Designing a minibinder against a PqqD family protein

The target is a PqqD family protein from Hyphomicrobiales: MSVGEDFANSVYSLSEQTSLQALGEDEGGVLLKLESGEIYTINDTACAFLANLDGHRNVRDCIGPILADFDVDEATLLSDLEELVVELEAESLVTKS

The starting binder is: EKKKYEKLDFEYLEDIDEEEEAELIEKFRYYKLLRLYADGGDDVEDDNDDIDDLDEEAREKLKEFLKRIISRFRSSSSSSR

Co-folded model of the target and the binder:
Amino acid sequence: MSVGEDFANSVYSLSEQTSLQALGEDEGGVLLKLESGEIYTINDTACAFLANLDGHRNVRDCIGPILADFDVDEATLLSDLEELVVELEAESLVTKS
Amino acid sequence: EKKKYEKLDFEYLEDIDEEEEAELIEKFRYYKLLRLYADGGDDVEDDNDDIDDLDEEAREKLKEFLKRIISRFRSSSSSSR
Repeated sequence: MSVGEDFANSVYSLSEQTSLQALGEDEGGVLLKLESGEIYTINDTACAFLANLDGHRNVRDCIGPILADFDVDEATLLSDLEELVVELEAESLVTKS
Repeated sequence: EKKKYEKLDFEYLEDIDEEEEAELIEKFRYYKLLRLYADGGDDVEDDNDDIDDLDEEAREKLKEFLKRIISRFRSSSSSSR
């Protein structure tokens, strides 16, 4: 499997100590680490992706609505998502199932 | 018509007032606790929809609080206008 395809077939969820709150359509959202109090803002697209994480569906299944709603192709979105998820994992905000 | 795509990003929010941080953590913990009760808490009051109403109210209060914090942060960034 290539890196991009392995990522697309991977399953992620928000870490147990991470809470997500969407702020409304086109307003993005917030991630909070409950134990540390660290707060992160996320933009609209990131919020849409993270809100779809359920620990059961893979990344490819989670991005369908994003591809329908945003002017982006799948290859670009997956590449950008992989970069984002690496950073989120480094902060322990998401975890691979 | 599709929305304009912006590359996914997240940004650590610095310089949050200690009191605001504590209040935010408390609101998130309260919301998380309400979700736990909604999932498993079907104890004494089976016909009570108040927990669902509290969950939604707590979420709306959290959104308002977050918008206020973020608005202040963004105003600081835009002070050149």

All structures and outcomes here are computed, so "better" and "worse" describe predictions rather than measured binding.

What does arginine in place of Glu11, on the binder's strand, do? The calculation strongly disfavors it. Glu11 pairs backbone to backbone with the target's Thr41, whereas the mutant has no reliable predicted pose. Arginine could make the same backbone bond, so the contacts leave the cause open.

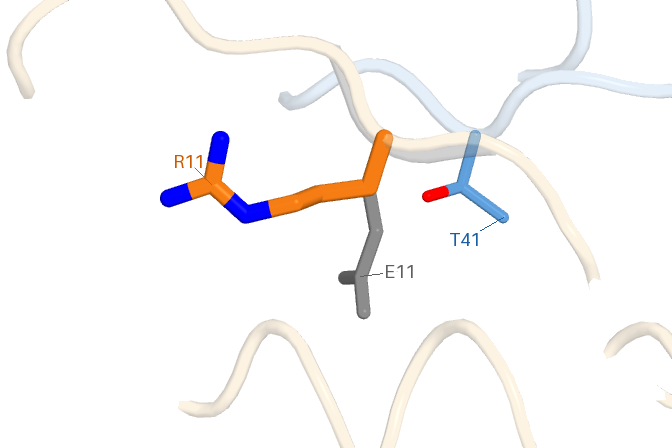
Arginine in place of Glu11 near the target's Thr41, with the old side chain gray, the new one orange and target residues blue. In every panel, a dashed line is a polar contact in that particular model; the text follows the consensus of the predictions, so the two can differ.

How does the binder fare with valine in place of Glu11 and valine in place of Phe28, in its first helix? It underperforms in silico. Val11 keeps the backbone pairing, but Val28 only grazes the target's Leu23, where the phenylalanine covered Ser19, Gln21, Leu32 and Leu34. Losing that broad cover may hurt, though either edit could be responsible.

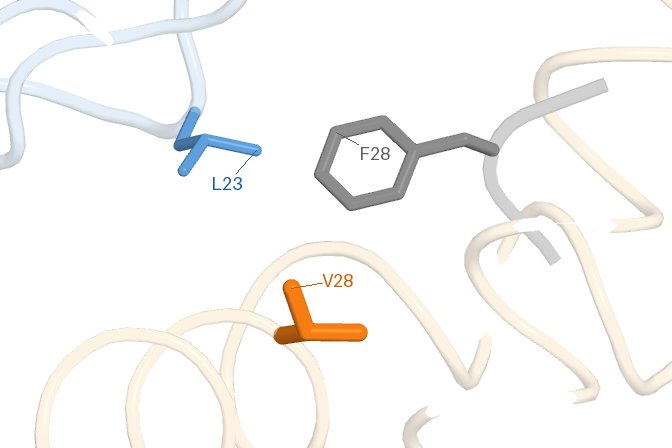
Valine in place of Phe28 near the target's Leu23, with the old binder overlaid on the new pose.

What about isoleucine in place of Arg29, in the first helix? This is expected to reduce affinity. Arginine hydrogen-bonds to the backbone of the target's Leu34, while isoleucine makes no lasting contact, probably because it lacks both reach and a side-chain donor. The binder's Lys3 also loses its salt bridge to the target's Glu25.

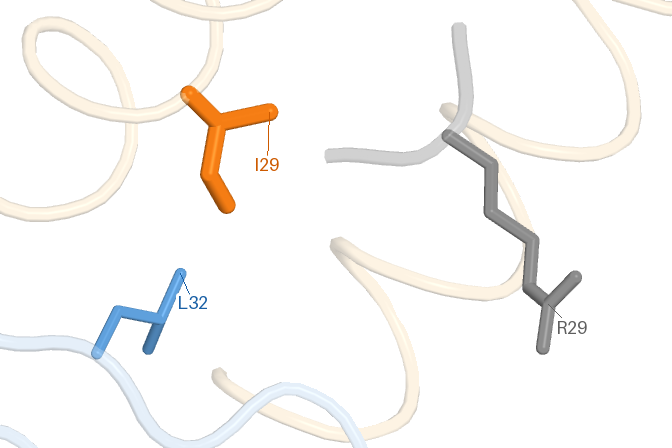
Isoleucine in place of Arg29 near the target's Leu32, with the old binder overlaid on the new pose.

What follows from methionine in place of Tyr31, in the same helix? The mutant outperforms the start in silico and becomes the best design so far. Tyrosine has no stable contact, methionine just brushes the target's Gln21, and the binder's Lys3 again loses its salt bridge. These contacts do not explain the gain.

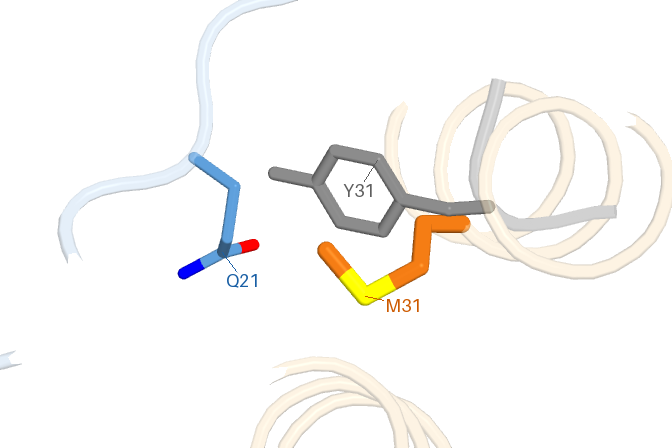
Methionine in place of Tyr31 beside the target's Gln21.

What happens with isoleucine in place of Leu13, just after the strand, glutamine in place of Met31, and arginine in place of Lys67, in the second helix? The calculation favors the combination, and all three edits carry forward. Ile13 keeps leucine's contacts with the target's Ile39 and Thr41 and adds Tyr40. Arg67 retains a hydrogen bond to the target's Leu23 backbone and trades packing there for a salt bridge with Glu27, while Gln31 has no steady contact. A snugger hydrophobic fit and charge pairing may both help, but neither is tested alone.

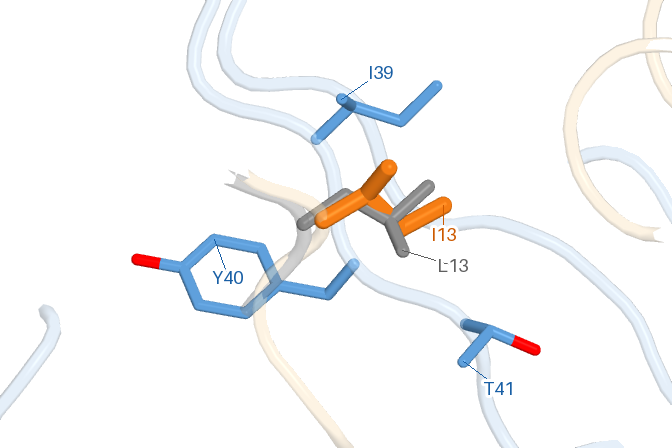
Isoleucine in place of Leu13 with the target's Ile39, Tyr40 and Thr41.

How do arginine in place of Glu21 and asparagine in place of Lys63, one in each helix, fare? Together they are expected to enhance affinity, and this mutant becomes the best design so far. Glu21 merely rests against the target's Gly37, whereas arginine also hydrogen-bonds to its backbone. Lys63 lies against the target's Gln21 and Leu23, and asparagine keeps the Leu23 contact while bonding to Gln21 and the Ala22 backbone. The binder's Arg29 also regains its bond to the target's Leu34. These hydrogen bonds plausibly account for the gain, which belongs to the pair.

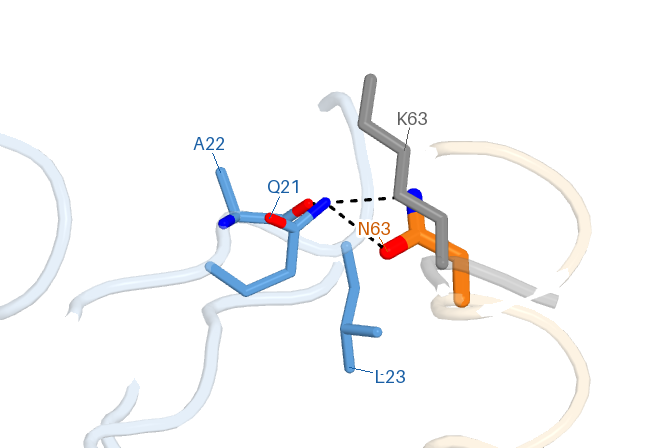
Asparagine in place of Lys63 with the target's Gln21, Ala22 and Leu23.

What of proline in place of Leu8, in the opening loop, with arginine in place of Asn63? Predicted affinity is about unchanged, and neither edit is kept. Proline nestles against the same target residues as leucine: Thr45, Ala46, Asp80, Leu81 and Leu84. Arg63 loses the hydrogen bond to the target's Gln21 but keeps the one to Ala22. Both positions seem to allow some latitude, unless the effects cancel.

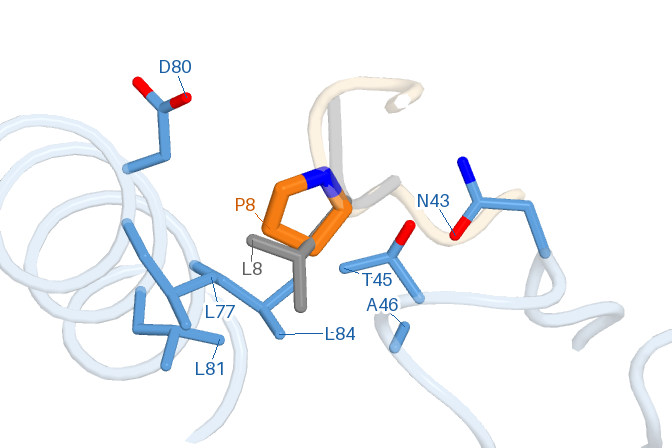
Proline in place of Leu8 among target residues including Thr45, Ala46, Leu81 and Leu84.

What comes of combining valine in place of Glu11, phenylalanine in place of Arg29 and arginine in place of Asn63? This mutant underperforms badly in silico. The pose shifts, although Val11 still pairs with the target's Thr41. Phe29 gives up the bond to the target's Leu34 and settles on Leu32 and Ile39, while Arg63 loses its hold altogether. The aromatic ring may be drawing the helix into a poorer position.

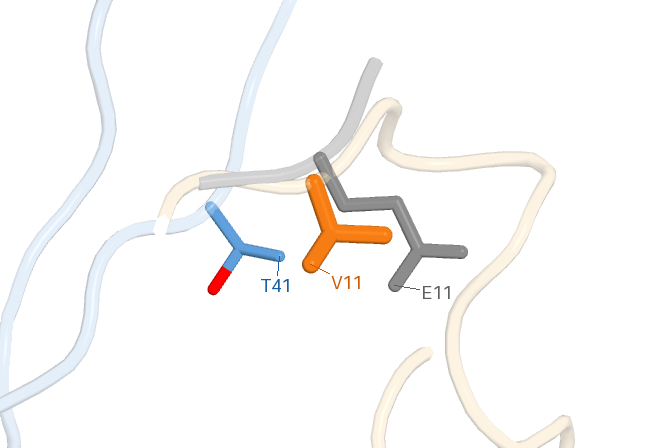
Valine in place of Glu11 beside the target's Thr41.

How about glutamine in place of Lys3 in the opening loop, tyrosine in place of Phe28, and alanine in place of Leu62 in the second helix? A large reduction in affinity is expected. Gln3 keeps its backbone bonds but loses the salt bridge to the target's Glu25. Tyr28 no longer touches the target's Ser19, and Ala62 falls short of Gln21, which leucine reached. Thinner packing around that strand may matter, but the edits cannot be separated.

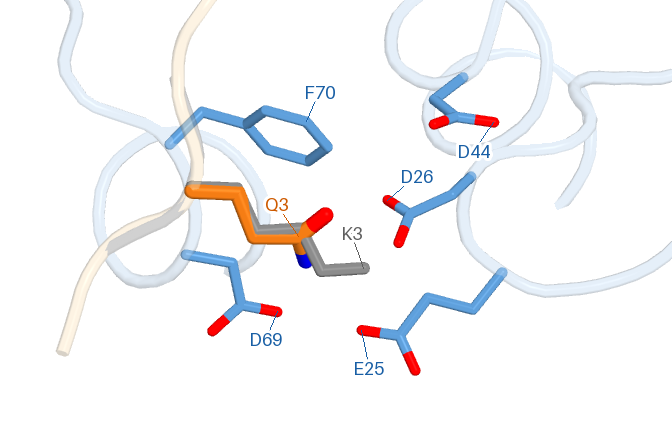
Glutamine in place of Lys3 near the target's Glu25, Asp26, Asp44, Asp69 and Phe70.

What is the effect of glutamate in place of Lys2, near the binder's N-terminus, aspartate in place of Glu11 and glutamine in place of Asn63? The set is disfavored by the calculation. Lys2 bonds to the target's Leu67 backbone and lies along Ala68 to Asp71, whereas glutamate loses these contacts and sits near the like-charged Asp71. Asp11 keeps its backbone pairing, and Gln63 loses the hydrogen bond to the target's Gln21. Repulsion is a plausible, unisolated cause.

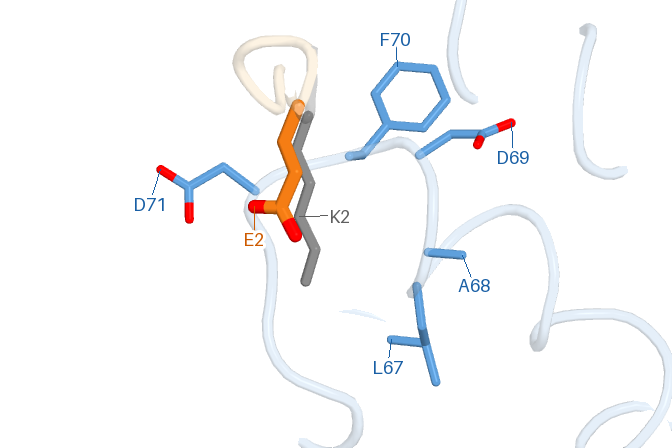
Glutamate in place of Lys2 beside the target's Leu67 to Asp71.

What does arginine in place of Ser71, in the second helix, do? The calculation is essentially indifferent, and the edit is not kept. Neither side chain has a persistent target contact, so the added charge apparently finds no partner.

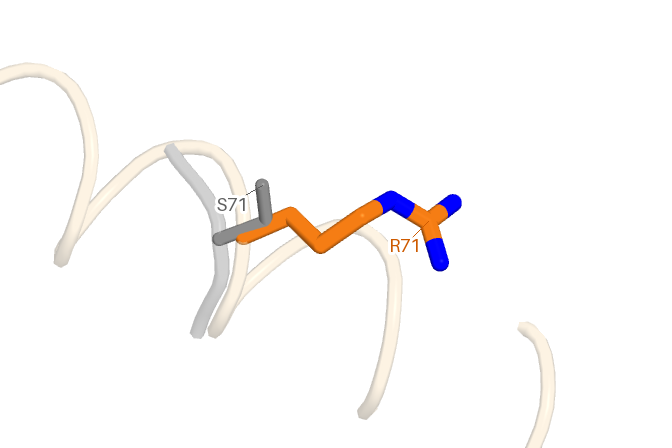
Arginine in place of Ser71, with no target residue close enough to draw.

And serine in place of Asp9, just before the strand? It performs about equally in silico and is not adopted. Both residues make backbone hydrogen bonds with the target's Asn43, and serine adds a side-chain bond. The backbone seems to do the important work here.

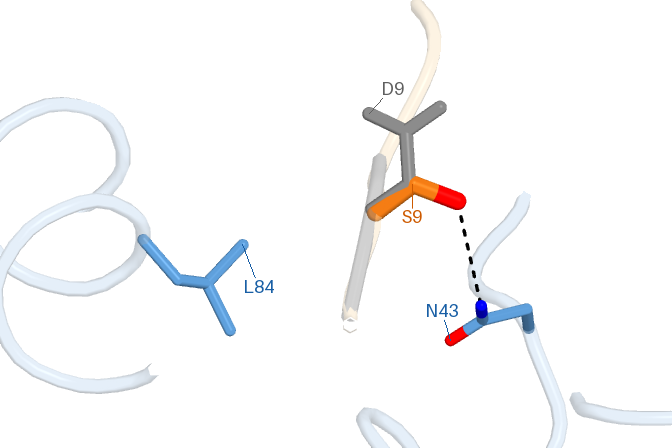
Serine in place of Asp9 near the target's Asn43 and Leu84.

How does threonine in place of Ile13 compare? It is expected to reduce affinity sharply. Threonine keeps the backbone pairing with the target's Ile39 and even adds a hydrogen bond there, but loses isoleucine's packing against Tyr40 and Thr41. Since both side chains are beta-branched, hydrophobic bulk is probably what this spot needs.

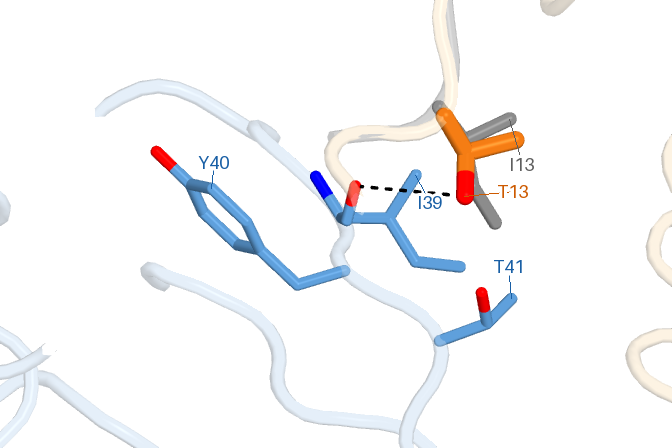
Threonine in place of Ile13 with the target's Ile39, Tyr40 and Thr41.

What happens with just valine in place of Glu11 and arginine in place of Asn63? The pair underperforms in silico. Val11 still pairs with the target's Thr41, Arg63 loses the bond to Gln21, and the binder's Glu6 loses its backbone bond to the target's Thr45. Arg63 was tolerated alongside Pro8, which casts suspicion on valine. The drop was larger with Phe29 also present, suggesting that the ring adds its own penalty.

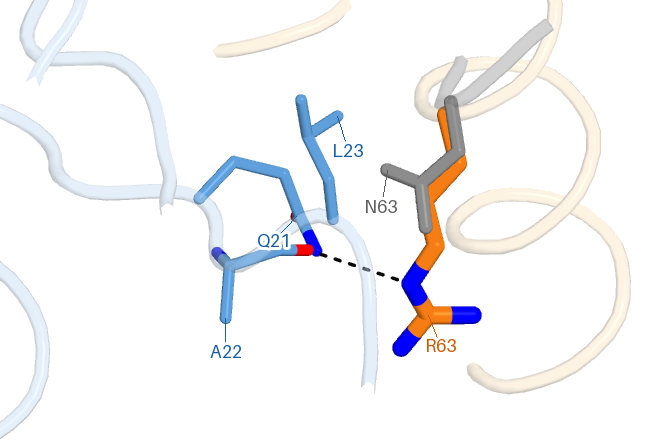
Arginine in place of Asn63 with the target's Gln21, Ala22 and Leu23.

What about arginine in place of Glu6 in the opening loop, with isoleucine in place of Phe28 and serine in place of Arg35 in the first helix? The calculation disfavors this mutant. Arg6 gains a salt bridge with the target's Asp44, and Ile28 keeps phenylalanine's partners while adding Leu34. However, Ser35 loses arginine's hydrogen bond to the target's Gln21, and the binder's Asn63 and Arg29 lose their bonds to Gln21 and Leu34, respectively. Those losses may outweigh the gains.

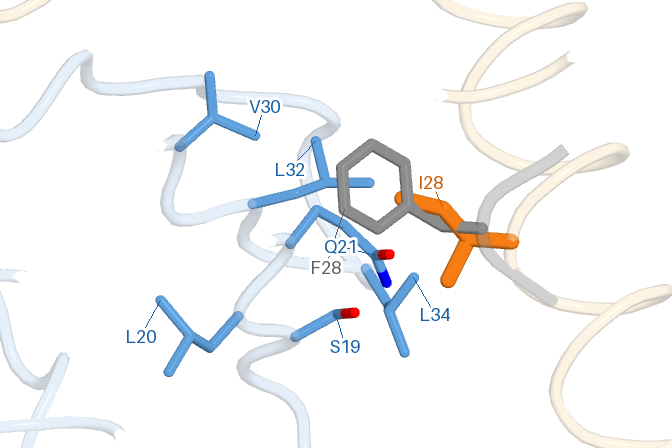
Isoleucine in place of Phe28 among target residues including Ser19, Gln21, Leu32 and Leu34.

What results from aspartate in place of Ile13 and proline in place of Asn63? Affinity is expected to fall steeply. Asp13 stays paired with the target's Ile39 but, like threonine, loses Tyr40 and Thr41. Pro63 only skims the target's Gln21 to Leu23, without asparagine's hydrogen bonds. A charge at a hydrophobic spot and a proline within a helix could each be costly.

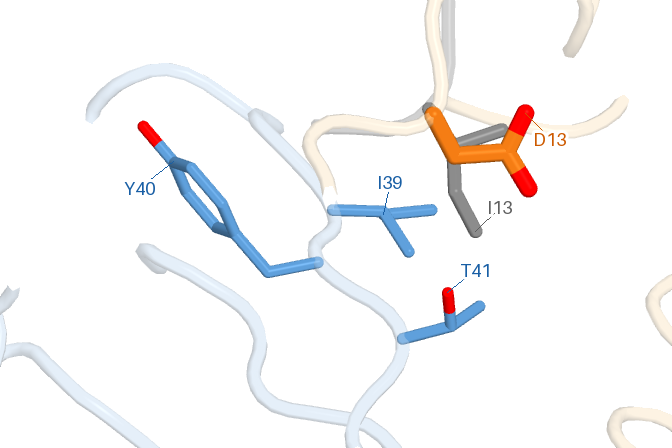
Aspartate in place of Ile13 with the target's Ile39, Tyr40 and Thr41.

How do methionine in place of Tyr5, in the opening loop, and tryptophan in place of Lys32, in the first helix, fare? They are disfavored by the calculation. Methionine preserves packing against the target's Thr45, Phe70, Val72 and Leu77 but lacks tyrosine's hydrogen bond to Asp80, and the binder's Lys7 loses its salt bridge to the target's Glu83. Trp32 drops lysine's faint contacts with the target's Glu16 and Leu34. The tyrosine hydroxyl may help anchor the loop, though this pair cannot establish that.

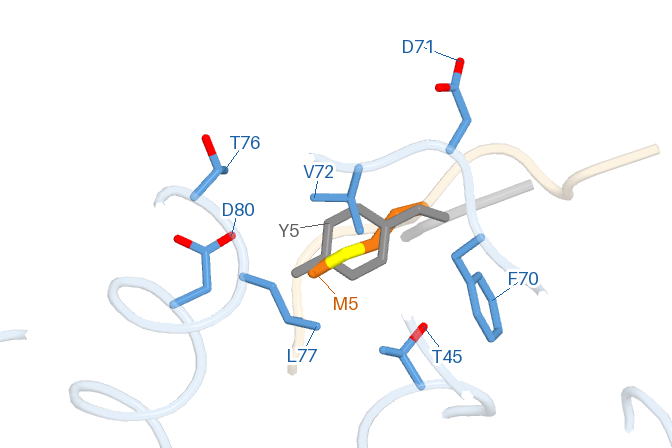
Methionine in place of Tyr5 among target residues including Thr45, Phe70, Val72, Leu77 and Asp80.

What does asparagine in place of Arg74, late in the second helix, do? Predicted affinity stays about level, and the edit is not kept. Arginine only brushes the target's Thr41 and asparagine makes no regular contact, so there seems little to lose.

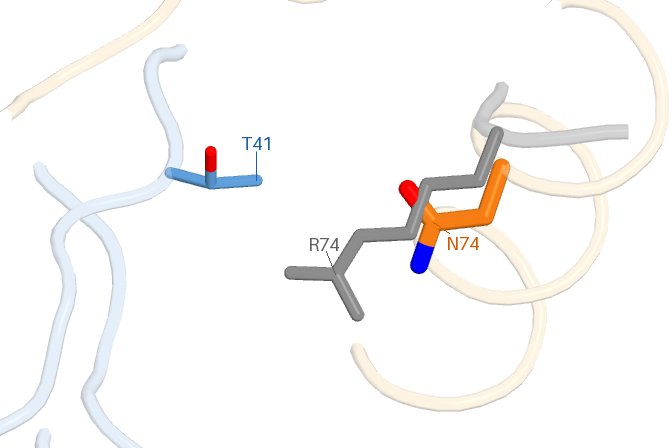
Asparagine in place of Arg74 near the target's Thr41.

The best design overall carries Ile13, Arg21, Gln31, Asn63 and Arg67. It far outperforms the start in silico and has a confidently predicted interface: EKKKYEKLDFEYIEDIDEEERAELIEKFRYQKLLRLYADGGDDVEDDNDDIDDLDEEAREKLNEFLRRIISRFRSSSSSSR

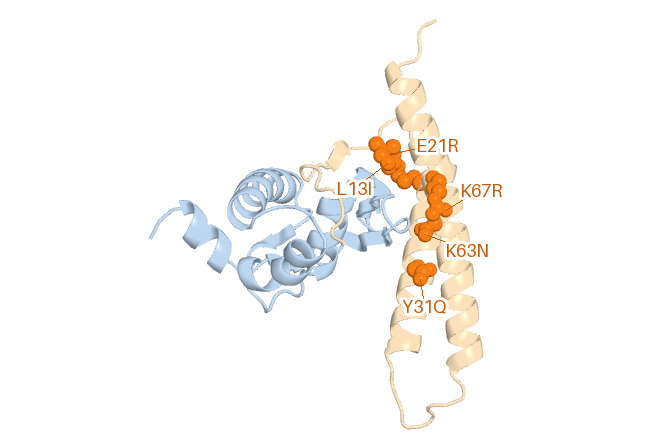
The final complex, with the target pale blue, the binder pale orange and side chains that differ from the start as orange spheres.

For this target, the predictions favor a binder whose residues 9 to 13 pair with the exposed backbone from the target's Ile39 to Asn43. Binder position 13 needs a sizable hydrophobic side chain such as isoleucine, not a polar one. Glutamate is the safest choice at 11, although its contacts do not show why. The binder's Tyr5, Leu8 and Phe10 cover largely hydrophobic patches on the target, with proline tolerated at 8 in one combination and Phe10 untested. Lysines at binder positions 2 and 3 suit the nearby acidic loops.

In the binder's helices, the predictions favor Phe28 and Leu62 lying against the target's Gln21, and hydrogen-bond donors for exposed backbone: Arg21, Arg29, Asn63 and Arg67 reach the target's Gly37, Leu34, Ala22 and Leu23, respectively. Much of that evidence comes from combined edits. They argue against hydrophobic replacements at binder position 29, and more tentatively against an acid at 2, a small residue at 28 and proline at 63. The edits tried at 9, 71 and 74 make little predicted difference.